A glutamate projects from one helix of the ribosomal processing cysteine protease Prp of Negativicoccus succinivorans, with a leucine and an arginine on the preceding turns. This protein was the target for a ranked series of nanobody mutants. All structures and changes in binding described here were computed, and none was measured.

The target sequence was: MILVETQVTDGFCTGFSVNGHADYAEHGSDIVCAAVSAVTLTTAGGLKEVAKFRGHYETQSGMLTVQLTDAPDARSQLLIETMLNGLRQIQAQYPERLTIRERRR

The starting nanobody was: QVQLVESGGGVVQPGRSLRLSCAASGFTSDDYVMGWYRQAPGKQRELVAYINSSQGNIRYADSVKGRFTISRDNSKNTMYLQMNSLKPEDTAVYYCARVDLSGPELPYWGQGTQVTVSS

Structure prediction before any mutation:
Amino acid sequence: MILVETQVTDGFCTGFSVNGHADYAEHGSDIVCAAVSAVTLTTAGGLKEVAKFRGHYETQSGMLTVQLTDAPDARSQLLIETMLNGLRQIQAQYPERLTIRERRR
Amino acid sequence: QVQLVESGGGVVQPGRSLRLSCAASGFTSDDYVMGWYRQAPGKQRELVAYINSSQGNIRYADSVKGRFTISRDNSKNTMYLQMNSLKPEDTAVYYCARVDLSGPELPYWGQGTQVTVSS
Repeated sequence: MILVETQVTDGFCTGFSVNGHADYAEHGSDIVCAAVSAVTLTTAGGLKEVAKFRGHYETQSGMLTVQLTDAPDARSQLLIETMLNGLRQIQAQYPERLTIRERRR
Repeated sequence: QVQLVESGGGVVQPGRSLRLSCAASGFTSDDYVMGWYRQAPGKQRELVAYINSSQGNIRYADSVKGRFTISRDNSKNTMYLQMNSLKPEDTAVYYCARVDLSGPELPYWGQGTQVTVSS
């Protein structure tokens, strides 16, 4: 089970985390873990390297964390919404393998 | 060449309404995001609402949700912000901004329009 959580403050997303995809690495070719990793890592790279949003970007075994320190703006929200749209399509094909959750502050 | 022009600001009493307009000209991309930002004296500029051209997604800051409505008129290349039930804390300079999705470009900004809510 892969868990994606978004952090929402004042109606806008300020970060997200991805947990649990190491659990699938031991099952050989894990297409769900690979798809989730591609979507979430591309989004983190877009935020950090392309759009230049400052924040905490951390990758550890089975975990990705993004916590933006710059204020929300339309570019960061577009990137994160695009990520969530892709993750929901993966979830629709593999509903028992991916959970997407919002955490409000 | 490329230009965003805000209008519709003014001085109103609490509980009243204003409609802001953002007229865009000179842009050639069909894929973009636009938003309304505001900056109160002594505070950081904050995102109020945005709209995505290709997906039609709209989001609002919690402080304005249910009171403000963003919309577009594609035939006039104009974005609107309907501001109902205005409060003194809505007093700010309101800016529209546009980001074309063709690359990592900085947003285009309008010059801003003042909204003052006071008795």

Residues are numbered sequentially along each chain, without an antibody numbering scheme. Every substitution was made in the binder, on the best design so far, called the parent.

The first mutant combined R59->W in CDR2 with L101->V in CDR3. The starting design had no reliable placement on the target, so neither original residue had assignable contacts. Predicted binding dropped. The mutant could not be placed reliably either, leaving the decline unexplained.

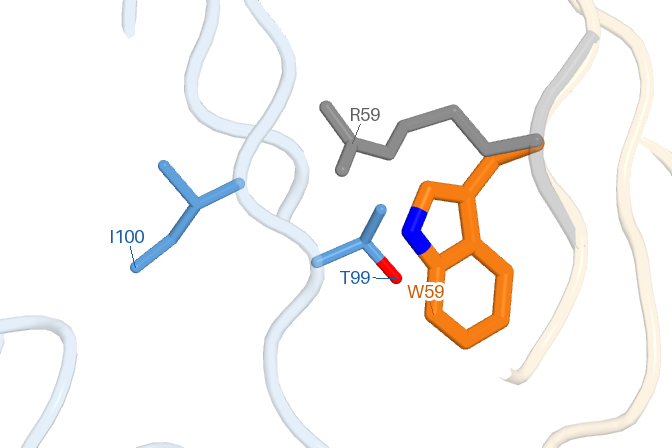
R59->W near target T99 and I100, with the old binder laid onto the new pose, the old side chain gray, the new one orange and target residues blue. Each close-up shows one of several predicted models, with close polar atoms joined by dashes; the text follows the consensus of the predictions, so the two can differ.

Q55->L/P107->Q also changed CDR2 and CDR3 residues whose contacts were unknown. The pair was a predicted improvement and became the parent. A defined complex emerged, with L55 against target N85 and Q107 against target R75. Leucine may have supplied useful nonpolar surface, and removing proline may have relaxed CDR3, but their contributions were not separated.

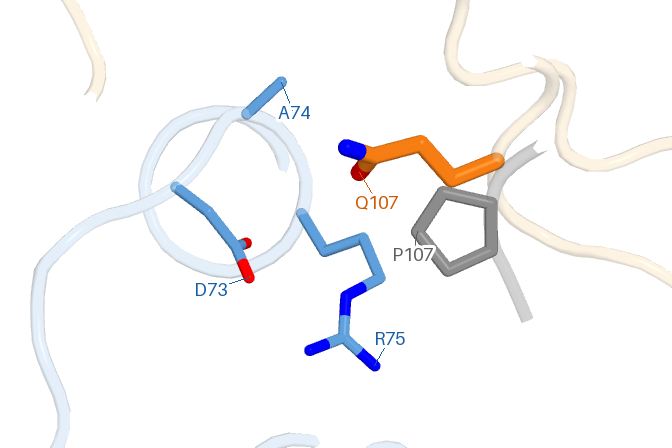
P107->Q beside target D73, A74 and R75.

L55->S/Q107->W replaced those same residues, the partners of target N85 and R75. The interaction was expected to weaken greatly, and no dependable binding geometry remained. Serine offers less packing surface than leucine and tryptophan needs more room than glutamine, so either could have been responsible.

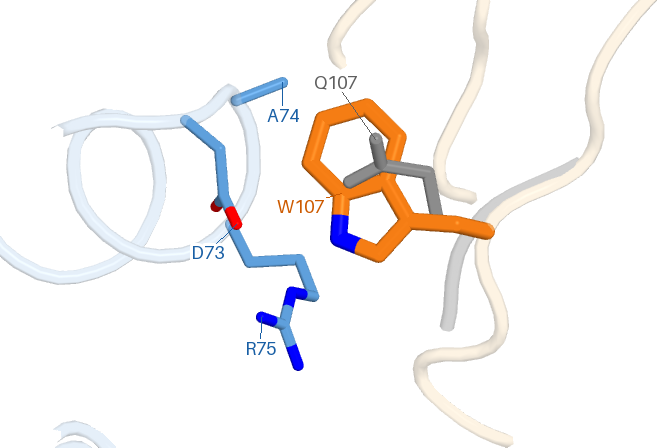
Q107->W laid onto the parent's pose, near target D73, A74 and R75.

N52->H/V99->W altered a CDR2 asparagine hydrogen-bonded to target E81 and a CDR3 valine nestled among target A74, R75 and L78. Computed binding fell sharply, and the binder's position became uncertain. Tryptophan may have been too large to sit against the helix, although the histidine could also have contributed.

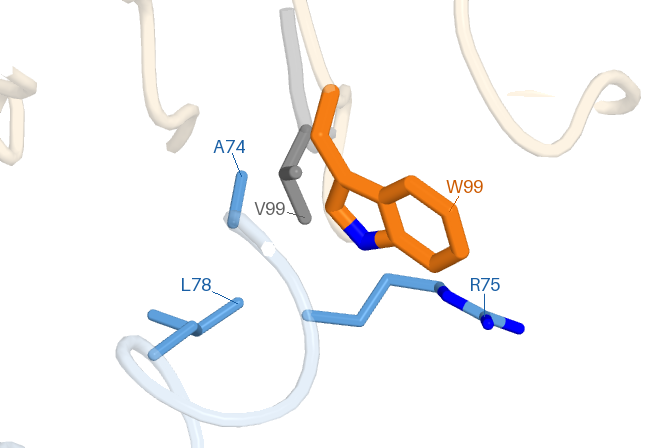
V99->W with target A74, R75 and L78.

Y50->S changed a CDR2 tyrosine that lay against target F12, Q77 and E81 and hydrogen-bonded to the glutamate. This was a large predicted regression, with no credible complex. Serine retains a hydroxyl, which suggested that the ring mattered, both as a packing surface and as a means of reaching E81.

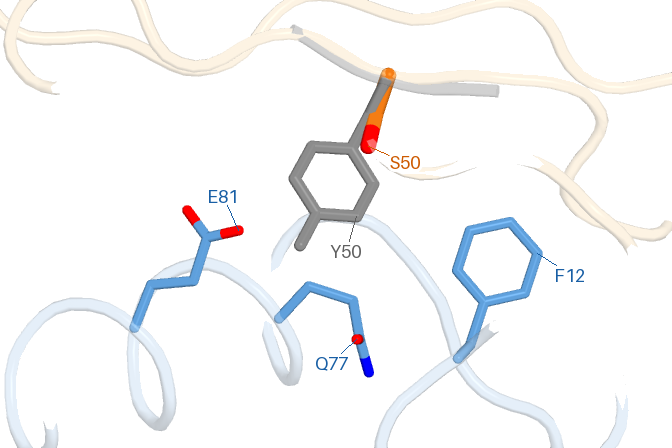
Y50->S superimposed on the parent's pose, with target F12, Q77 and E81.

V33->M/Q107->W enlarged a CDR1 residue touching target L78 and the CDR3 residue touching target R75. Modelled association weakened markedly, and the mutant had no settled orientation. Crowding was a plausible cause. Both mutants containing W107 had fared badly, but neither tested it alone.

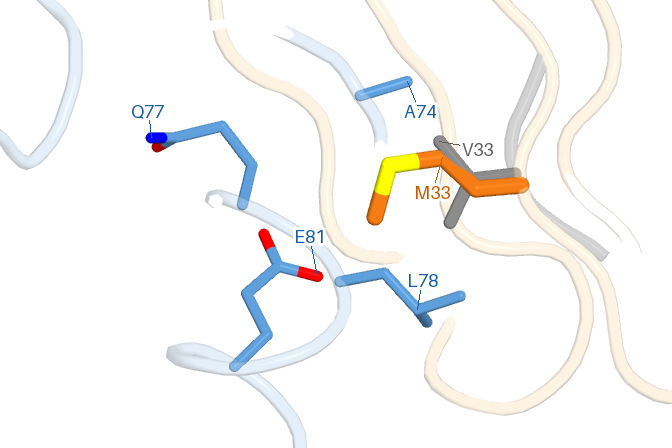
V33->M near target A74, Q77, L78 and E81.

N52->I exchanged the asparagine bonded to target E81 for a branched hydrophobic residue. Predicted binding rose, and the substitution was carried forward. I52 rested on target L78 and E81, while binder R59 gained a salt bridge to E81 and binder Y50 stopped packing against that glutamate but kept its hydrogen bond. Covering the nonpolar surface around L78 was apparently worth more than the asparagine's bond, perhaps because E81 had other polar partners.

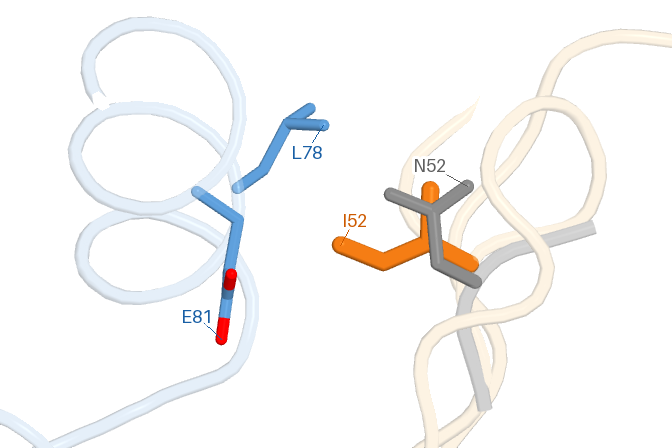
N52->I beside target L78 and E81.

R59->Y/L106->V replaced an arginine that touched target F12, formed salt bridges with target E81 and E102, and lay near the like charge of target R104. It also shortened a CDR3 leucine in contact with target R75. The pair ranked far below the parent in predicted binding and could not be positioned with confidence. Losing the salt bridges may have outweighed any relief from repulsion, and valine's shorter reach may have added to the cost.

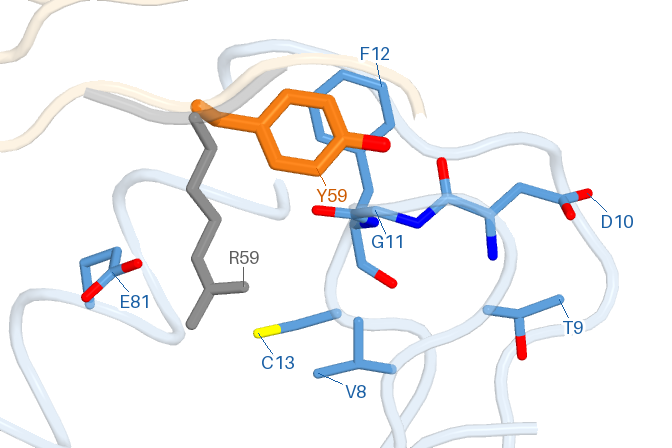
R59->Y laid onto the parent's pose, with target residues including F12, C13 and E81.

Y50->H/N57->S changed two CDR2 residues hydrogen-bonded to target E81, of which the tyrosine also lay against target F12 and Q77. The interaction was expected to weaken. H50 met target A74 and Q77 but reached neither F12 nor E81, S57 only grazed E81, and binder R59 gained a hydrogen bond to the backbone of target G11. The lost bonds to the glutamate were a likely cause, although this mutant alone could not apportion the effect.

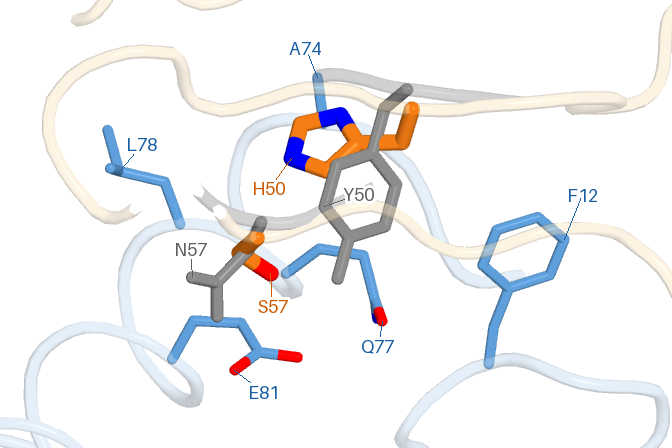
Y50->H/N57->S with target F12, A74, Q77, L78 and E81.

Y50->N put a small amide in place of the tyrosine spanning target F12, Q77 and E81. Computed binding dropped steeply, and no trustworthy arrangement was obtained. As with serine, the ability to form hydrogen bonds seemed insufficient without the length and surface of tyrosine.

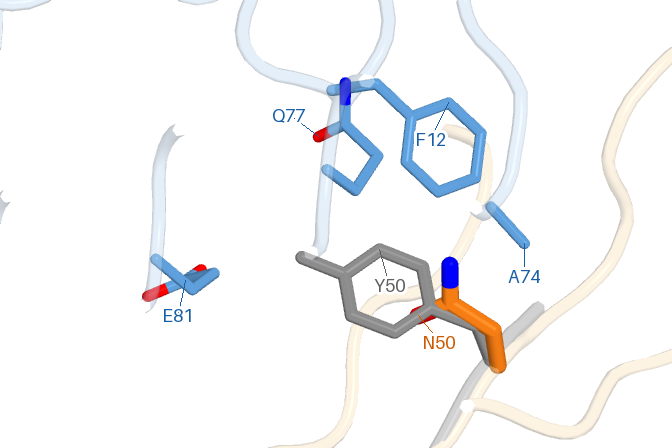
Y50->N overlaid on the parent's pose, near target F12, A74, Q77 and E81.

Q107->L made the side chain lying against target R75 nonpolar, with little change in size. The result was a large predicted setback, and the binding mode was unresolved. A polar group was probably preferred here, since leucine cannot compensate for displacing water from an arginine's charged end.

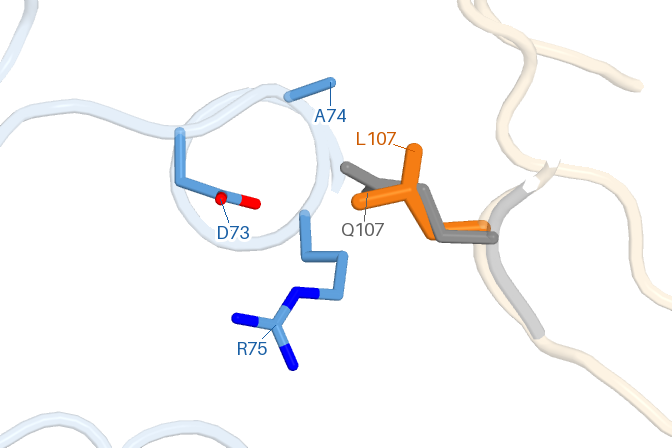
Q107->L beside target D73, A74 and R75.

R59->L changed only the arginine that touched target F12 and paired with target E81 and E102. The modelled interaction weakened severely, leaving no reliable contacts to inspect. Leucine could in principle pack against phenylalanine, so this parent more likely depended on the arginine's charge or reach.

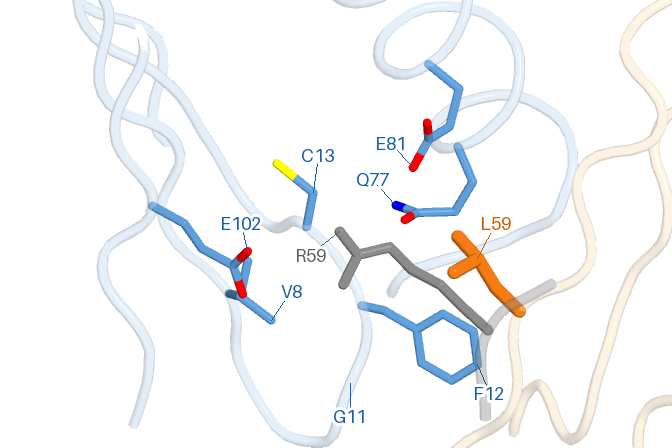
R59->L among target residues including F12, Q77, E81 and E102.

Q107->D introduced a negative charge where glutamine had rested against target R75. Predicted binding increased, and this mutant became the parent. D107 formed a salt bridge with R75, a reasonable explanation for the gain and consistent with the poor result for leucine. Elsewhere, binder Y37 gained a hydrogen bond to target D73, and binder L47 and Y50 met target A74. Binder L55 lost contact with target N85, and binder R59 lost its bridge to target E102.

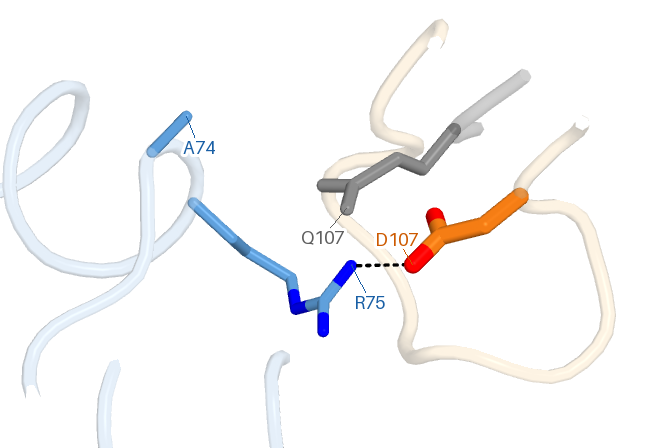
Q107->D with target A74 and R75.

R59->Y/L101->Q replaced the arginine paired with target E81 and a CDR3 leucine touching target L79. This was computed to be a major regression, with no well-defined complex. An ion pair and a hydrophobic contact had been given up together, and either loss might have accounted for it.

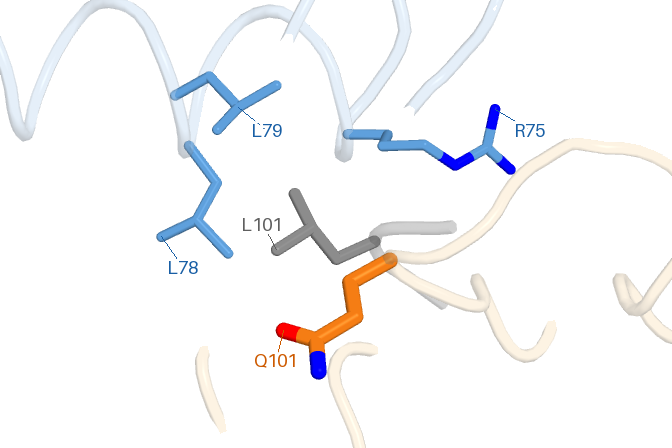
L101->Q near target R75, L78 and L79.

N57->S/D107->Q shortened an asparagine that touched and hydrogen-bonded to target E81, and returned the aspartate paired with target R75 to glutamine. Association was expected to strengthen greatly, and both substitutions were carried forward. S57 hydrogen-bonded to E81 and Q107 lay against R75. Binder L55 regained target N85 and binder L106 reached target A51, while the contacts that binder Y37, L47 and Y50 had gained with D107 were lost.

This mutant differed from the earlier N52->I parent only at position 57, so its advantage over that design belonged to serine, whose smaller size may have let CDR2 settle better against the helix. It also differed from the Y50->H/N57->S mutant only at position 50, which traced that earlier decline to histidine.

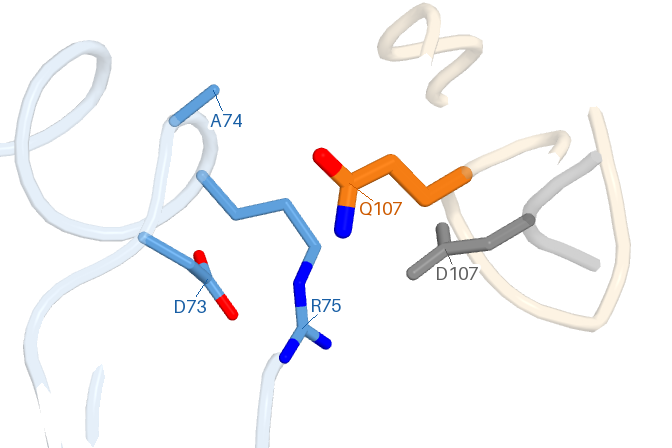
D107->Q beside target D73, A74 and R75.

L55->K/E105->Y changed a leucine resting on target E81 and N85 and a CDR3 glutamate in marginal contact with target R75. Predicted binding fell substantially. K55 only brushed N85, and Y105 engaged R75 no better than glutamate had. Binder S57 lost its bond to E81, and binder V99 and L106 lost target A74 and A51, respectively. Binder R59 gained a salt bridge to E81 and binder D62 a backbone hydrogen bond to target D10, but binder E46 approached the like charge of D10. Lost leucine packing may have shifted the whole interface, although the substitutions were not tested separately.

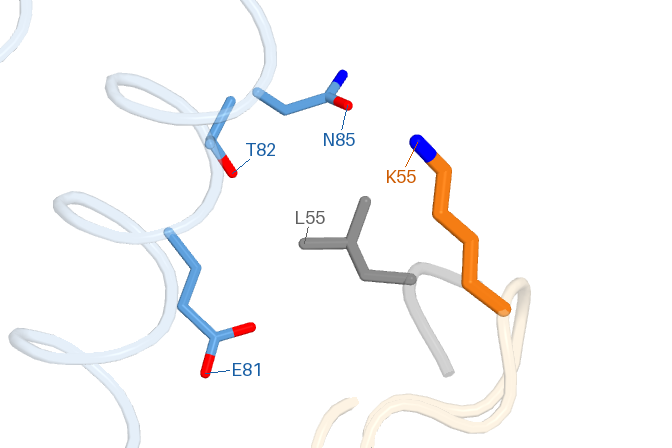
L55->K with target E81, T82 and N85.

Y50->R/E105->Y replaced the tyrosine contacting target F12, Q77 and E81, together with the glutamate at the edge of target R75. The prediction placed it far behind the parent, without a dependable orientation. A positive charge near E81 was apparently no substitute for the aromatic ring, though Y105 may have shared responsibility.

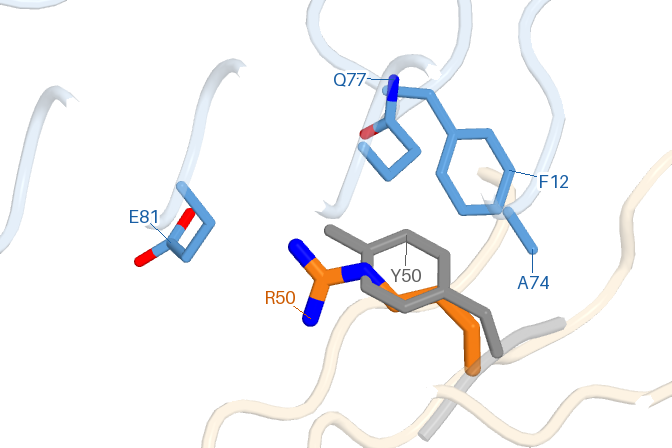
Y50->R near target F12, A74, Q77 and E81.

Y50->S/L55->K changed the same tyrosine and the leucine lying against target E81 and N85. The interaction was expected to weaken drastically, and the binder could no longer be placed reliably. Y50->S had already been damaging alone in an earlier parent, and lysine probably did nothing to restore the missing packing.

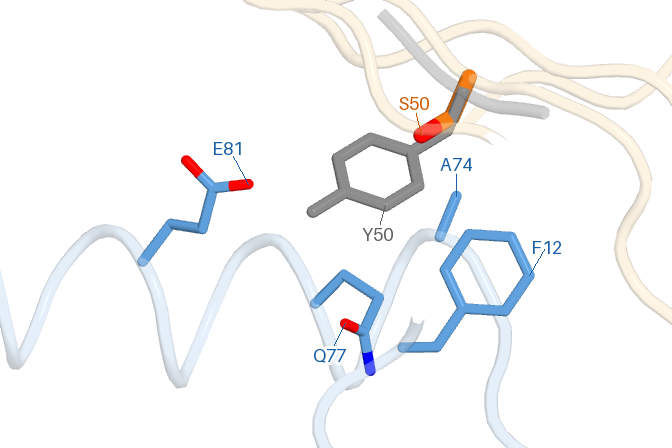
Y50->S laid onto the parent's pose, with target F12, A74, Q77 and E81.

The best design overall was the N57->S/D107->Q mutant, which differed from the start by N52->I/Q55->L/N57->S/P107->Q. Its predicted binding was far better than that of the starting nanobody, and its interface was modelled with confidence.

Its sequence was: QVQLVESGGGVVQPGRSLRLSCAASGFTSDDYVMGWYRQAPGKQRELVAYIISSLGSIRYADSVKGRFTISRDNSKNTMYLQMNSLKPEDTAVYYCARVDLSGPELQYWGQGTQVTVSS

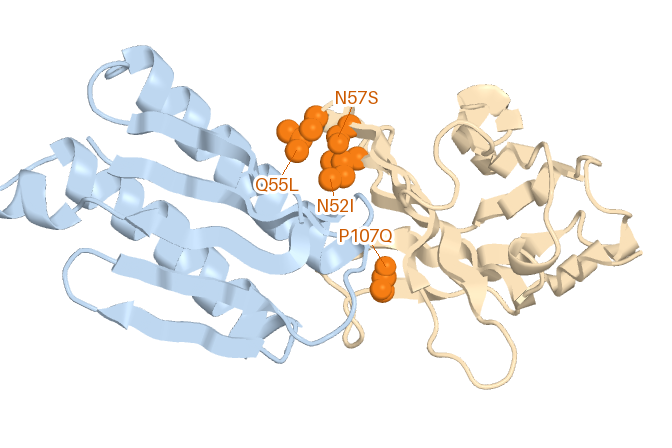
The whole final complex, with the target pale blue, the binder pale orange and the side chains that differ from the start as orange spheres.

The predictions favored a binder that surrounded target E81 with both packing and hydrogen bonds from CDR2. This meant tyrosine at 50, reaching across target F12, Q77 and E81; isoleucine at 52, over target L78; leucine at 55, beside target N85; and serine at 57, bonded to the glutamate. Binder V33 and V99 supplied compact hydrophobic contacts along the same helix, and binder L106 met target V50 and A51, although these three were only changed alongside other positions. Framework residues Y37, L47, A61 and D62, which were never varied, met the target around D10 to F12 and P72 to A74.

Opposite target R75, the predictions favored a polar residue at binder position 107. Aspartate outranked glutamine in a direct comparison but was never combined with S57. They argued against leucine at 107, against smaller residues at 50 and, less conclusively, against added bulk at 33, 99 or 107 and serine or lysine at 55. Binder R59 was also best retained: it was not among the final contacts, but every mutant that replaced it had weaker predicted binding.